# Fitting an antibody Fv to a mixed greasy and acidic site on a universal stress protein

This site on a universal stress protein posed a mixed chemical problem: phenylalanines and leucines sat among acidic residues, across a loop and the adjoining helix. A binder had to cover the greasy side chains without stranding the carboxylates.

Target sequence: MYQRILVPVDDSETSHRALDEAIKFAQDQRAKVRLISVVDLAQFSWGGTEFLDTADLQASLRDAGRKTLQEAQARLKALAVEAETQLVETWGGRVANLIVQEAASWQADIIVMGTHGWSGLDHLILGSVAEGVVRISDVPILMIRSRR

Starting Fv: VH: EVQLQESGPSLVKPSQTLSLTCSVTGDSVTSGGWSWIRKFPGNKLEYMGYIDKKGGTLYHPSLKSRISITRDTSKNQYYLQLNSVTTEDTATYYCASLNGYVWGAGTTVTVSS VL: DIVLTQSPATLSVTPGDSVSLSCRASQSVSVLLHWYQQKSHESPRLLIKYAHRLASGIPSRFSGSGSGTDFTLSINSVETEDFGMYFCQQLVRKVQTFGGGTKLEIK

Structure prediction before any mutation:
């Protein structure tokens, strides 16, 4: 019986499909959901870009992450599933590690996630984040694959 | 306050080289990155290329064989050179900062025989 | 190459209307997208940085949203000085590109 479901989200189709399945699973188990979005604030710290306004870029990355969480939470609320949200910030850390750390700190029973994010390496069986979570998770993982 | 001003010919014949100058005031040409952008008849914008803070350049692939962007730190200017022009190169040419905040007024260049 | 497709090509509105302009990227640009306004006989003016951030001196009736491939510029209660061309620009690839533009004109 799973009562605490962690769902990492982004704007990808695979993530939207994972959220749909997480809703069904949460309804069946009468479970709580925690939605997380991971934002890498060091994502564009490479040569030739030092003229970019780092503060505005970081604020925009945070705003995008918050909006993703708000939209996912609203969808769950519309289907009578209680969800809390957490924006997880990193400065170059591994996303899989942050997902597993959040699962541990929130005492998740299961992680529900897509096999790929919006980076979209379709020829791979698993995206790098999903593969990393599989390697290091202490809890069951429900992987959702996009159709076709 | 940073200001940019384009200068150069308004008319160039086909097969010639188009040469434009951007004068930078209020900042050093080496303190930032600078670009050339053109607007064709019909309001289409094309990013031609840039010169970065360290003097490195990057050019649009369609122009790579004909374009050169250089700078002169003693005059505080940077330059566009476009070789072998055709009537398709008729446009308004802008110099601009890479962050997009500062643009020159633009200079219209017509390529015709 | 990242292609930016702006729609609609032309939008006719009455002052006071609220409008939304679309920019769609052929592949993800994250939040590295700027919006510019260009009025007749003027140079482009930066409106929105990084999809969401209002540039210095730009009125709060302008806002931007989106990330990845789908972006929107919104103008709440269009004023007469807002008519002109609007362009999006991506900055994620070394070769930066512009969208084809949207003309905002008086109805």
């Amino acid at each position: 019986m799973y009562q605490r479901i962690l769902v990492p989200v982004d704007d990808s189709e695979t993530s939207h499909r994972a959220l749909d399945e997480a809703i069904k699973f949460a309804q069946d188990q009468r479970a709580k959901v925690r939605l997380i979005s991971v934002v890498d604030l060091a994502q564009f710290s490479w040569g030739g870009t030092e003229f970019l306004d780092t503060a505005d870029l970081q604020a925009s990355l945070r705003d995008a992450g918050r909006k993703t969480l708000q939209e996912a939470q609203a969808r769950l609320k519309a289907l009578a599933v209680e969800a809390e949200t957490q924006l997880v910030e990193t400065w170059g850390g591994r996303v899989a590690n942050l997902i597993v750390q959040e699962a541990a700190s929130w005492q998740a029973d299961i992680i529900v996630m897509g096999t790929h994010g919006w980076s979209g390496l379709d020829h791979l069986i698993l995206g790098s984040v999903a593969e990393g979570v599989v390697r290091i998770s202490d809890v069951p993982i429900l992987m959702i694959r996009s159709r076709r | 306050e940073v200001q940019l001003q384009e200068s150069g010919p308004s008319l160039v014949k086909p097969s010639q080289t188009l040469s434009l100058t951007c004068s930078v005031t209020g900042d050093s040409v080496t303190s930032g990155g600078w670009s050339w952008i053109r607007k064709f008849p019909g309001n289409k914008l094309e990013y031609m290329g840039y010169i970065d803070k360290k003097g490195g350049t990057l050019y649009h692939p369609s122009l790579k064989s004909r374009i050169s962007i250089t700078r002169d730190t003693s005059k505080n200017q940077y330059y566009l050179q476009l070789n072998s022009v055709t009537t398709e190169d008729t446009a308004t040419y802008y110099c601009a900062s890479l962050n997009g905040y500062v643009w020159g007024a633009g200079t219209t260049v017509t390529v015709s025989s | 190459d990242i292609v930016l497709t702006q729609s609609p090509a032309t939008l006719s509105v009455t002052p006071g209307d609220s409008v939304s302009l679309s920019c769609r990227a052929s592949q993800s640009v994250s939040v590295l997208l700027h919006w510019y306004q260009q009025k007749s006989h003027e140079s482009p003016r930066l409106l929105i940085k990084y999809a969401h951030r209002l540039a210095s001196g730009i009125p709060s009736r302008f806002s931007g949203s989106g990330s990845g491939t789908d972006f929107t510029l919104s103008i709440n209660s269009v004023e007469t000085e807002d008519f002109g061309m609007y362009f999006c620009q991506q900055l994620v690839r070394k070769v930066q590109t512009f969208g084809g533009g949207t003309k905002l004109e008086i109805k």

All structures and binding outcomes here were computed, and none was measured. Numbering runs sequentially along each chain. Binder residues are marked heavy or light, and the other numbered residues belong to the target.

At the start, light Y50 lay against target L52, D53, D56 and L57, with light K49 and light R53 forming salt bridges nearby. Light S30 and light L32 covered target F44, and heavy L98 met target F51. Each design was built on and compared with the best so far, called the template.

## Light CDR1 and CDR2 against the loop and helix

The call for heavy K54->A, light S30->K and light L32->I was that predicted binding went down. Both light positions still touched target F44, and heavy 54 had no steady contact either way. Heavy N99 gained packing on F51, while light K49 lost its salt bridge to D53. These shifts did not clearly explain the drop.

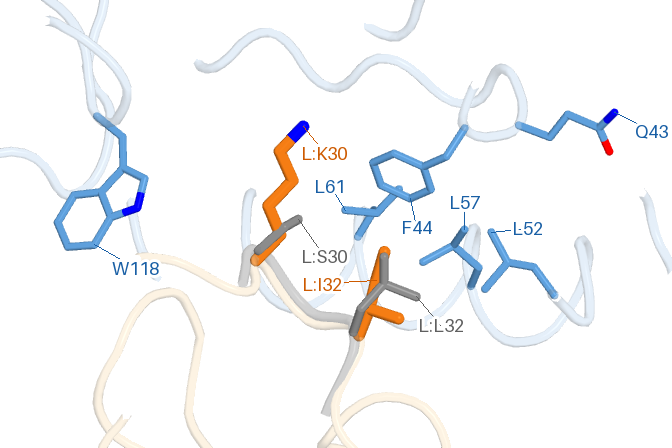
Light L32->I and S30->K near target F44 and L57, with old side chains gray, new ones orange and target residues blue. These views use one predicted model apiece and draw its polar contacts as dashes; only those that persist from model to model count as bonds in the text.

Heavy L98->A, light V31->I and light Y50->N yielded a binder predicted to grip less firmly than the template. The alanine kept F51 and the isoleucine added L57. The asparagine, however, held only L57 and S60, giving up the tyrosine's packing on L52, D53 and D56 and its hydrogen bond to the D53 backbone. Losing that broad ring was a plausible cost.

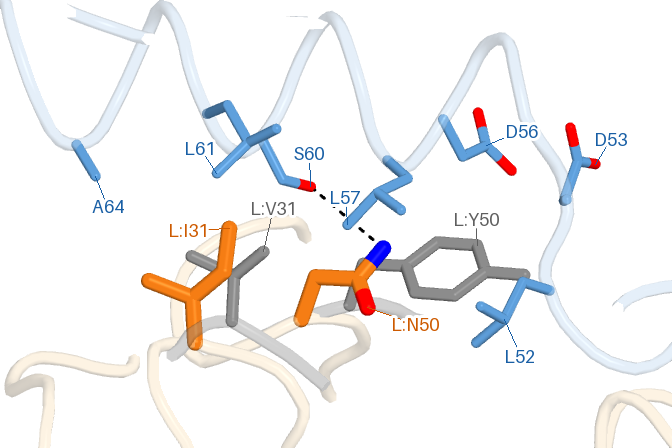
Light Y50->N and V31->I beside target D56, L57 and S60.

With light S30->T, V31->K and Y50->D, the binder was expected to bind far less tightly. No reliable pose emerged, so any explanation was inference. An aspartate would have faced the acidic D53 and D56, and a lysine would have replaced the valine that rested on S60 and L61.

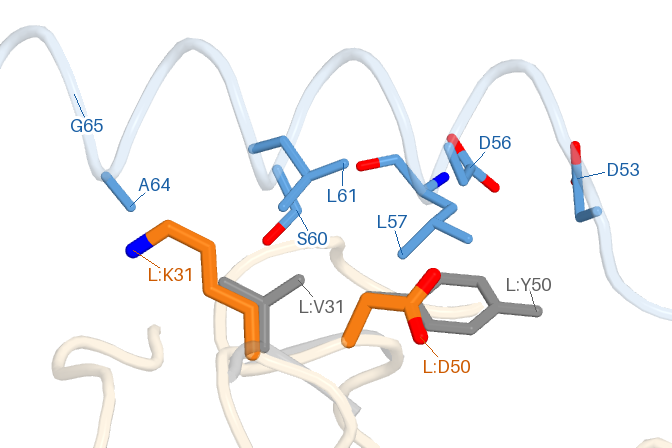
Light Y50->D and V31->K laid onto the template's pose, near target D53, D56 and L61.

Light S30->A, V31->Y and Y50->G strongly disfavored predicted binding. Again the complex could not be modelled with confidence. Glycine removed the side chain that had spanned loop and helix, and a ring at light 31 apparently did not compensate.

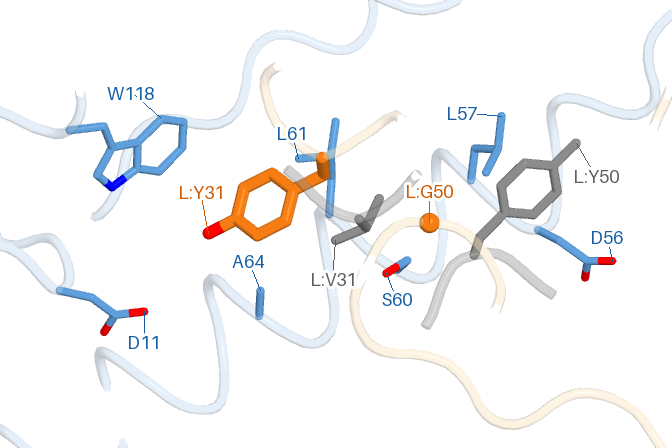
Light Y50->G and V31->Y near target D56, L57, S60 and L61.

For light L32->M, Y50->W and R53->N, the prediction came out about flat. The tryptophan packed on F51, D56 and L57, and the methionine reached beyond F44 to F51 and L57. The asparagine traded the arginine's salt bridges with D56 and D63 for hydrogen bonds to S60 and the D56 backbone. A different aromatic at light 50 seemed workable in this company.

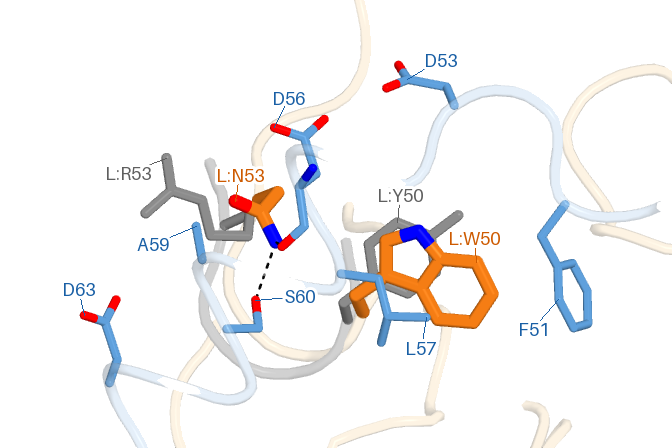
Light Y50->W and R53->N among target F51, D56, L57 and S60.

Heavy N99->K with light Y50->F and R53->H gave a modelled grip about as firm as the template's. Phenylalanine kept the tyrosine's packing but lost the bond to the D53 backbone, suggesting that the ring mattered more than the hydroxyl. The histidine hydrogen-bonded to D56. The lysine added packing on E50 and F51 and a bond to the T49 backbone, possibly offsetting the lost salt bridges.

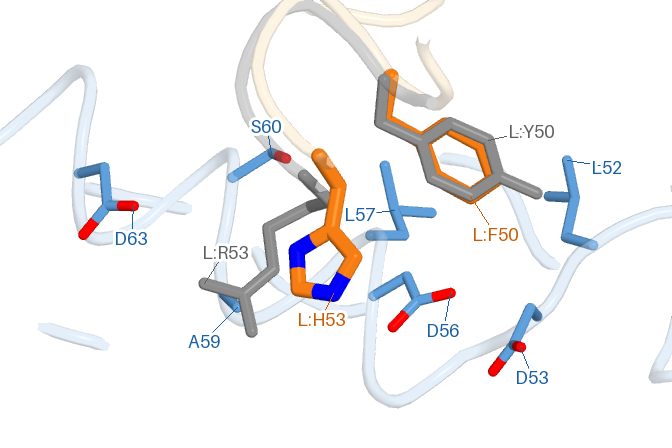
Light Y50->F and R53->H beside target L52, D53, D56 and L57.

## Heavy CDR3 and the light CDR2 region

With heavy L98->Y, light Y50->A and light R53->T, much weaker binding was expected. There was no trustworthy pose to inspect. The design lacked both the light 50 ring and the arginine that had paired with D56 and D63, though the new tyrosine where leucine had met F51 could also have contributed.

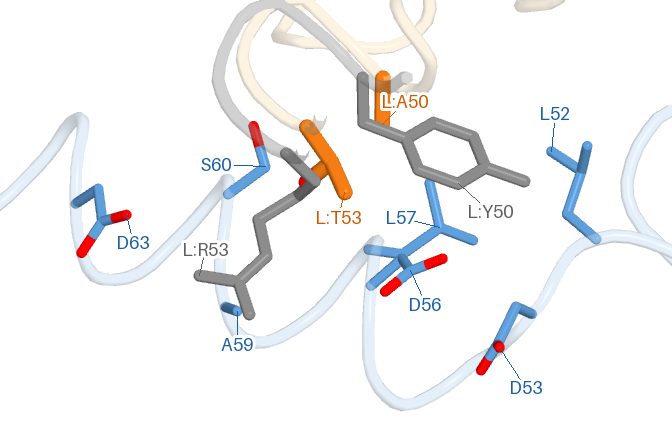
Light Y50->A and R53->T near target L52, D56, L57 and D63.

Heavy L98->W, heavy N99->S and light R53->K had a roughly neutral influence on predicted binding. The tryptophan extended the leucine's F51 contact to W46 and L52, while the serine lost the asparagine's faint touch on F51. The lysine kept the salt bridge to D63 but not to D56. Extra hydrophobic coverage brought no net gain here.

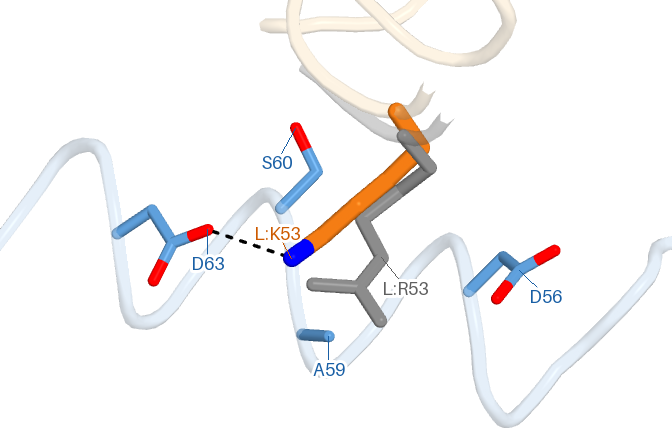
Light R53->K beside target D56, A59, S60 and D63.

The forecast for heavy N99->S, light S30->I and light R53->Y was lower binding. The serine only grazed F51 and L52, and the isoleucine added W118 to its F44 contact. The tyrosine kept the arginine's packing but replaced both salt bridges with a hydrogen bond to D63. Lost charge alone was an incomplete explanation, since asparagine and histidine had been tolerated there.

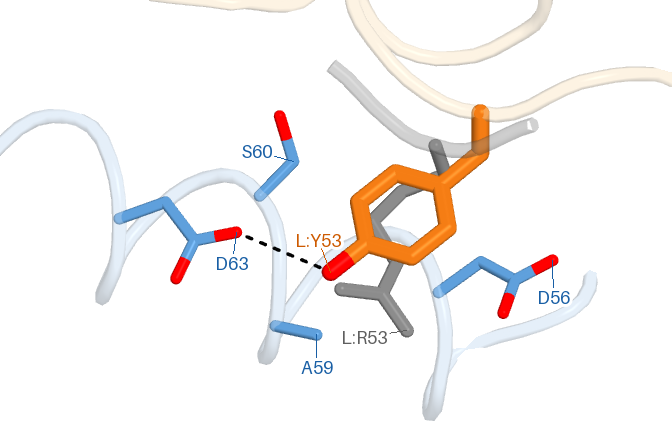
Light R53->Y against target D56, A59, S60 and D63.

Heavy K53->L, heavy L98->Y and light K49->D produced a binder predicted to hold far less firmly, with no dependable pose. Heavy K53 had only brushed E50, but light K49 had paired with D53 and D56, so reversing its charge probably introduced repulsion. Tyrosine at heavy 98 was again a suspect.

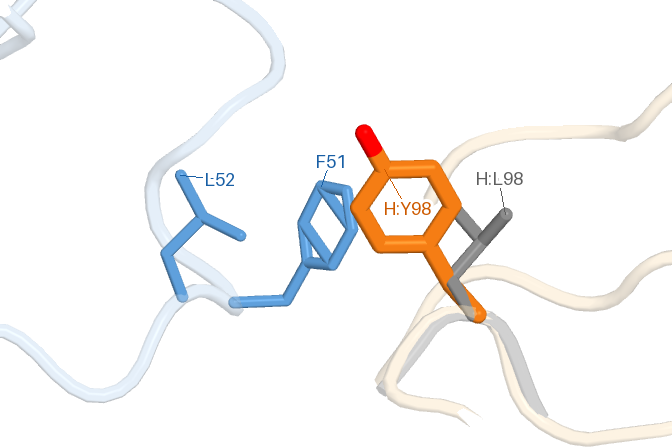
Heavy L98->Y laid onto the template's pose, next to target F51 and L52.

With heavy L98->V, light Y50->F and light R53->H, the binder was expected to bind about as tightly. The smaller valine still reached F51, and the phenylalanine again preserved the ring's packing. In place of salt bridges, the histidine hydrogen-bonded to S60 and the D56 backbone. The starting Fv remained the template.

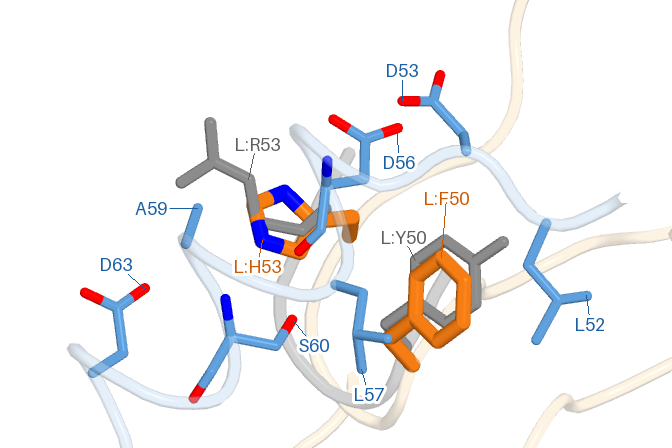
Light Y50->F and R53->H near target D56, L57 and S60.

## Both chains around the target loop and helix

Heavy G33->Y, heavy L98->A and light L32->V favored binding in the prediction. The tyrosine packed on E50 and F51, where glycine had offered no steady contact. The alanine retained F51, the valine touched L52 as well as F44, and light S30 gained a hydrogen bond to Q43. Light K49 lost its bridge to D53. A new ring against the exposed loop was a plausible source of the gain, although no change was isolated. All three were carried into the new template.

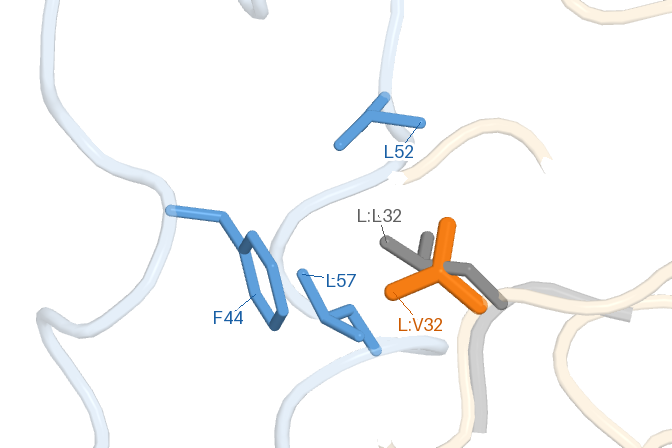
Light L32->V among target F44, L52 and L57.

The call for light H52->N, K94->R and V95->L was that computed binding went up. The asparagine gave up the histidine's packing on A64 but hydrogen-bonded to both S60 and D63, a sensible use of an amide on a polar helix face. The arginine gained contact with G48, while the leucine, like the valine, had no steady partner. Light L91 picked up L52, and light S28 and S30 lost their W118 and Q43 contacts. This design became the template, keeping all three changes.

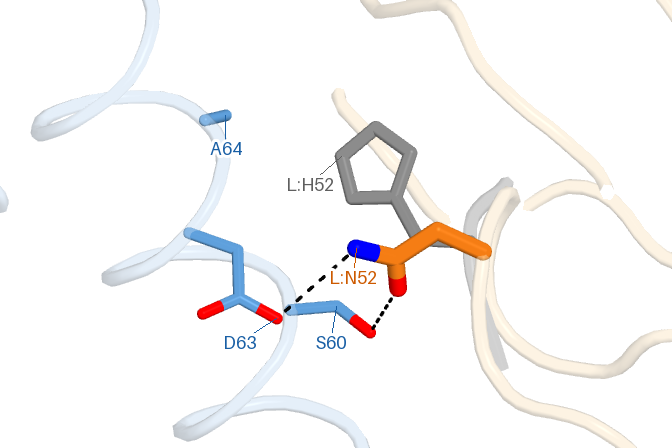
Light H52->N beside target S60, D63 and A64.

Heavy Y33->R, heavy Y101->E and light S30->E left a weaker predicted grip than the new template's. In that template, heavy Y33 hydrogen-bonded to E50 and heavy Y101 to D53. The arginine formed a salt bridge with E50 and still touched F51, but the heavy glutamate lost D53. The light glutamate exchanged F44 packing for a bond to Q43. Even with light K49 bridging to D53 again, the added ion pairs apparently did not cover the losses.

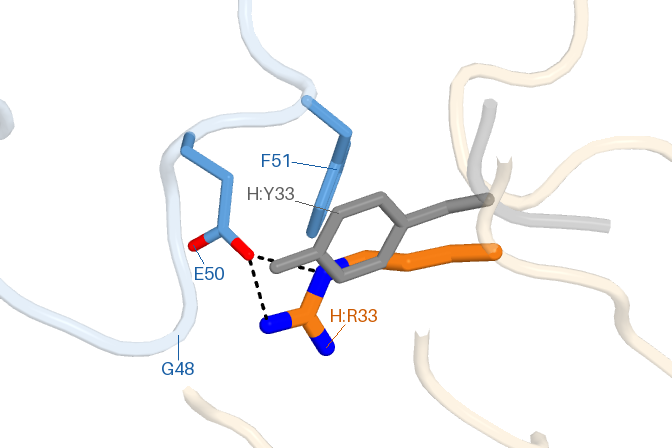
Heavy Y33->R beside target G48, E50 and F51.

With heavy A98->Y, light N52->D and light L91->R, binding was expected to be far weaker. The tyrosine lost the alanine's F51 contact, and the arginine lost the leucine's packing on F51 and L52. The aspartate kept the S60 bond but put a negative charge close to D63, and light R53 lost its bridge to D56. Both loop and helix contacts suffered, which probably explained the size of the fall.

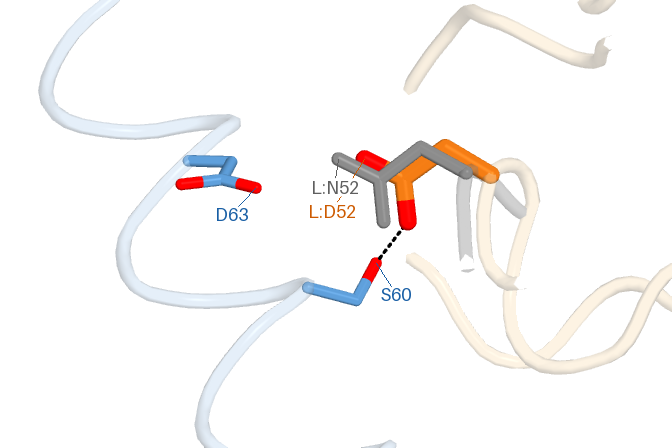
Light N52->D next to target S60 and D63.

Heavy K54->S, light V32->L and light V92->K disfavored modelled binding. Heavy 54 still had no steady contact. The restored leucine added L57 and the lysine kept F44, but light L91 came off F51 and L52. The larger side chains may have disturbed that neighboring packing, and a charge was a doubtful partner for phenylalanine here.

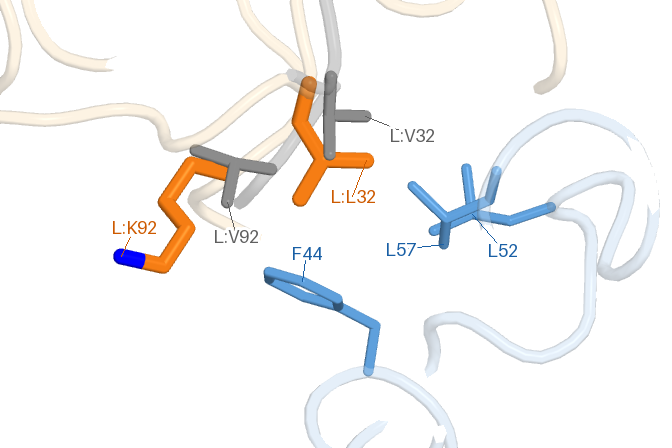
Light V32->L and V92->K around target F44, L52 and L57.

For heavy Y33->F, Y50->G and Y101->D, predicted binding went down. The phenylalanine kept packing on E50 and F51 but could not hydrogen-bond to E50. Glycine removed a faint touch on G48 and F51, the aspartate lost the bond to D53, and heavy N99 came off F51. The tyrosine hydroxyls may have been useful partners for the target's acids, though neither was tested alone.

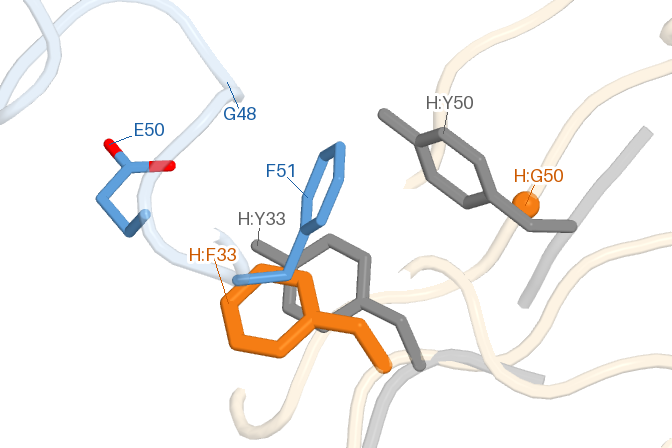
Heavy Y33->F and Y50->G near target G48, E50 and F51.

## The interface as a whole

The best design combined heavy G33->Y and L98->A with light L32->V, H52->N, K94->R and V95->L. It was predicted to bind far better than the starting Fv, with moderate confidence in the modelled interface.

Final Fv: VH: EVQLQESGPSLVKPSQTLSLTCSVTGDSVTSGYWSWIRKFPGNKLEYMGYIDKKGGTLYHPSLKSRISITRDTSKNQYYLQLNSVTTEDTATYYCASANGYVWGAGTTVTVSS VL: DIVLTQSPATLSVTPGDSVSLSCRASQSVSVVLHWYQQKSHESPRLLIKYANRLASGIPSRFSGSGSGTDFTLSINSVETEDFGMYFCQQLVRRLQTFGGGTKLEIK

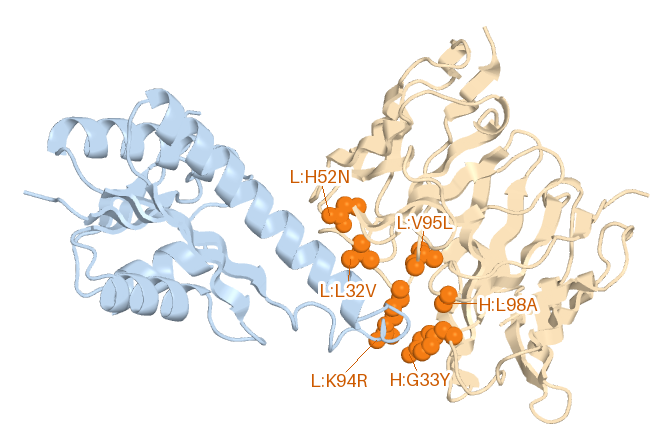
The whole final complex, with the target pale blue, the binder pale orange and side chains that differ from the start as orange spheres.

Every design bundled changes, so the preferences were inferred. The predictions favored an aromatic ring at light 50, lying across target L52, D56 and L57. Tyrosine, phenylalanine and tryptophan all served, while every design with a smaller residue there fell. On the loop, they favored tyrosine at heavy 33 against E50 and F51, alanine at heavy 98, and modest hydrophobic residues at light 32, 91 and 92 around F44, F51 and L52. Valine at light 31 covered S60 and L61.

For the target's acids, the predictions favored hydrogen-bond donors and basic side chains: heavy Y101 at D53, light K49 at D56, light N52 at S60 and D63, and light R53 at D56 and D63, although that arginine proved replaceable. They argued against acidic residues at light 49, 50 and 52 or heavy 101, and against charges at light 91 and 92. Tyrosine at heavy 98 appeared only in designs with large predicted losses, even though the bulkier tryptophan was tolerated.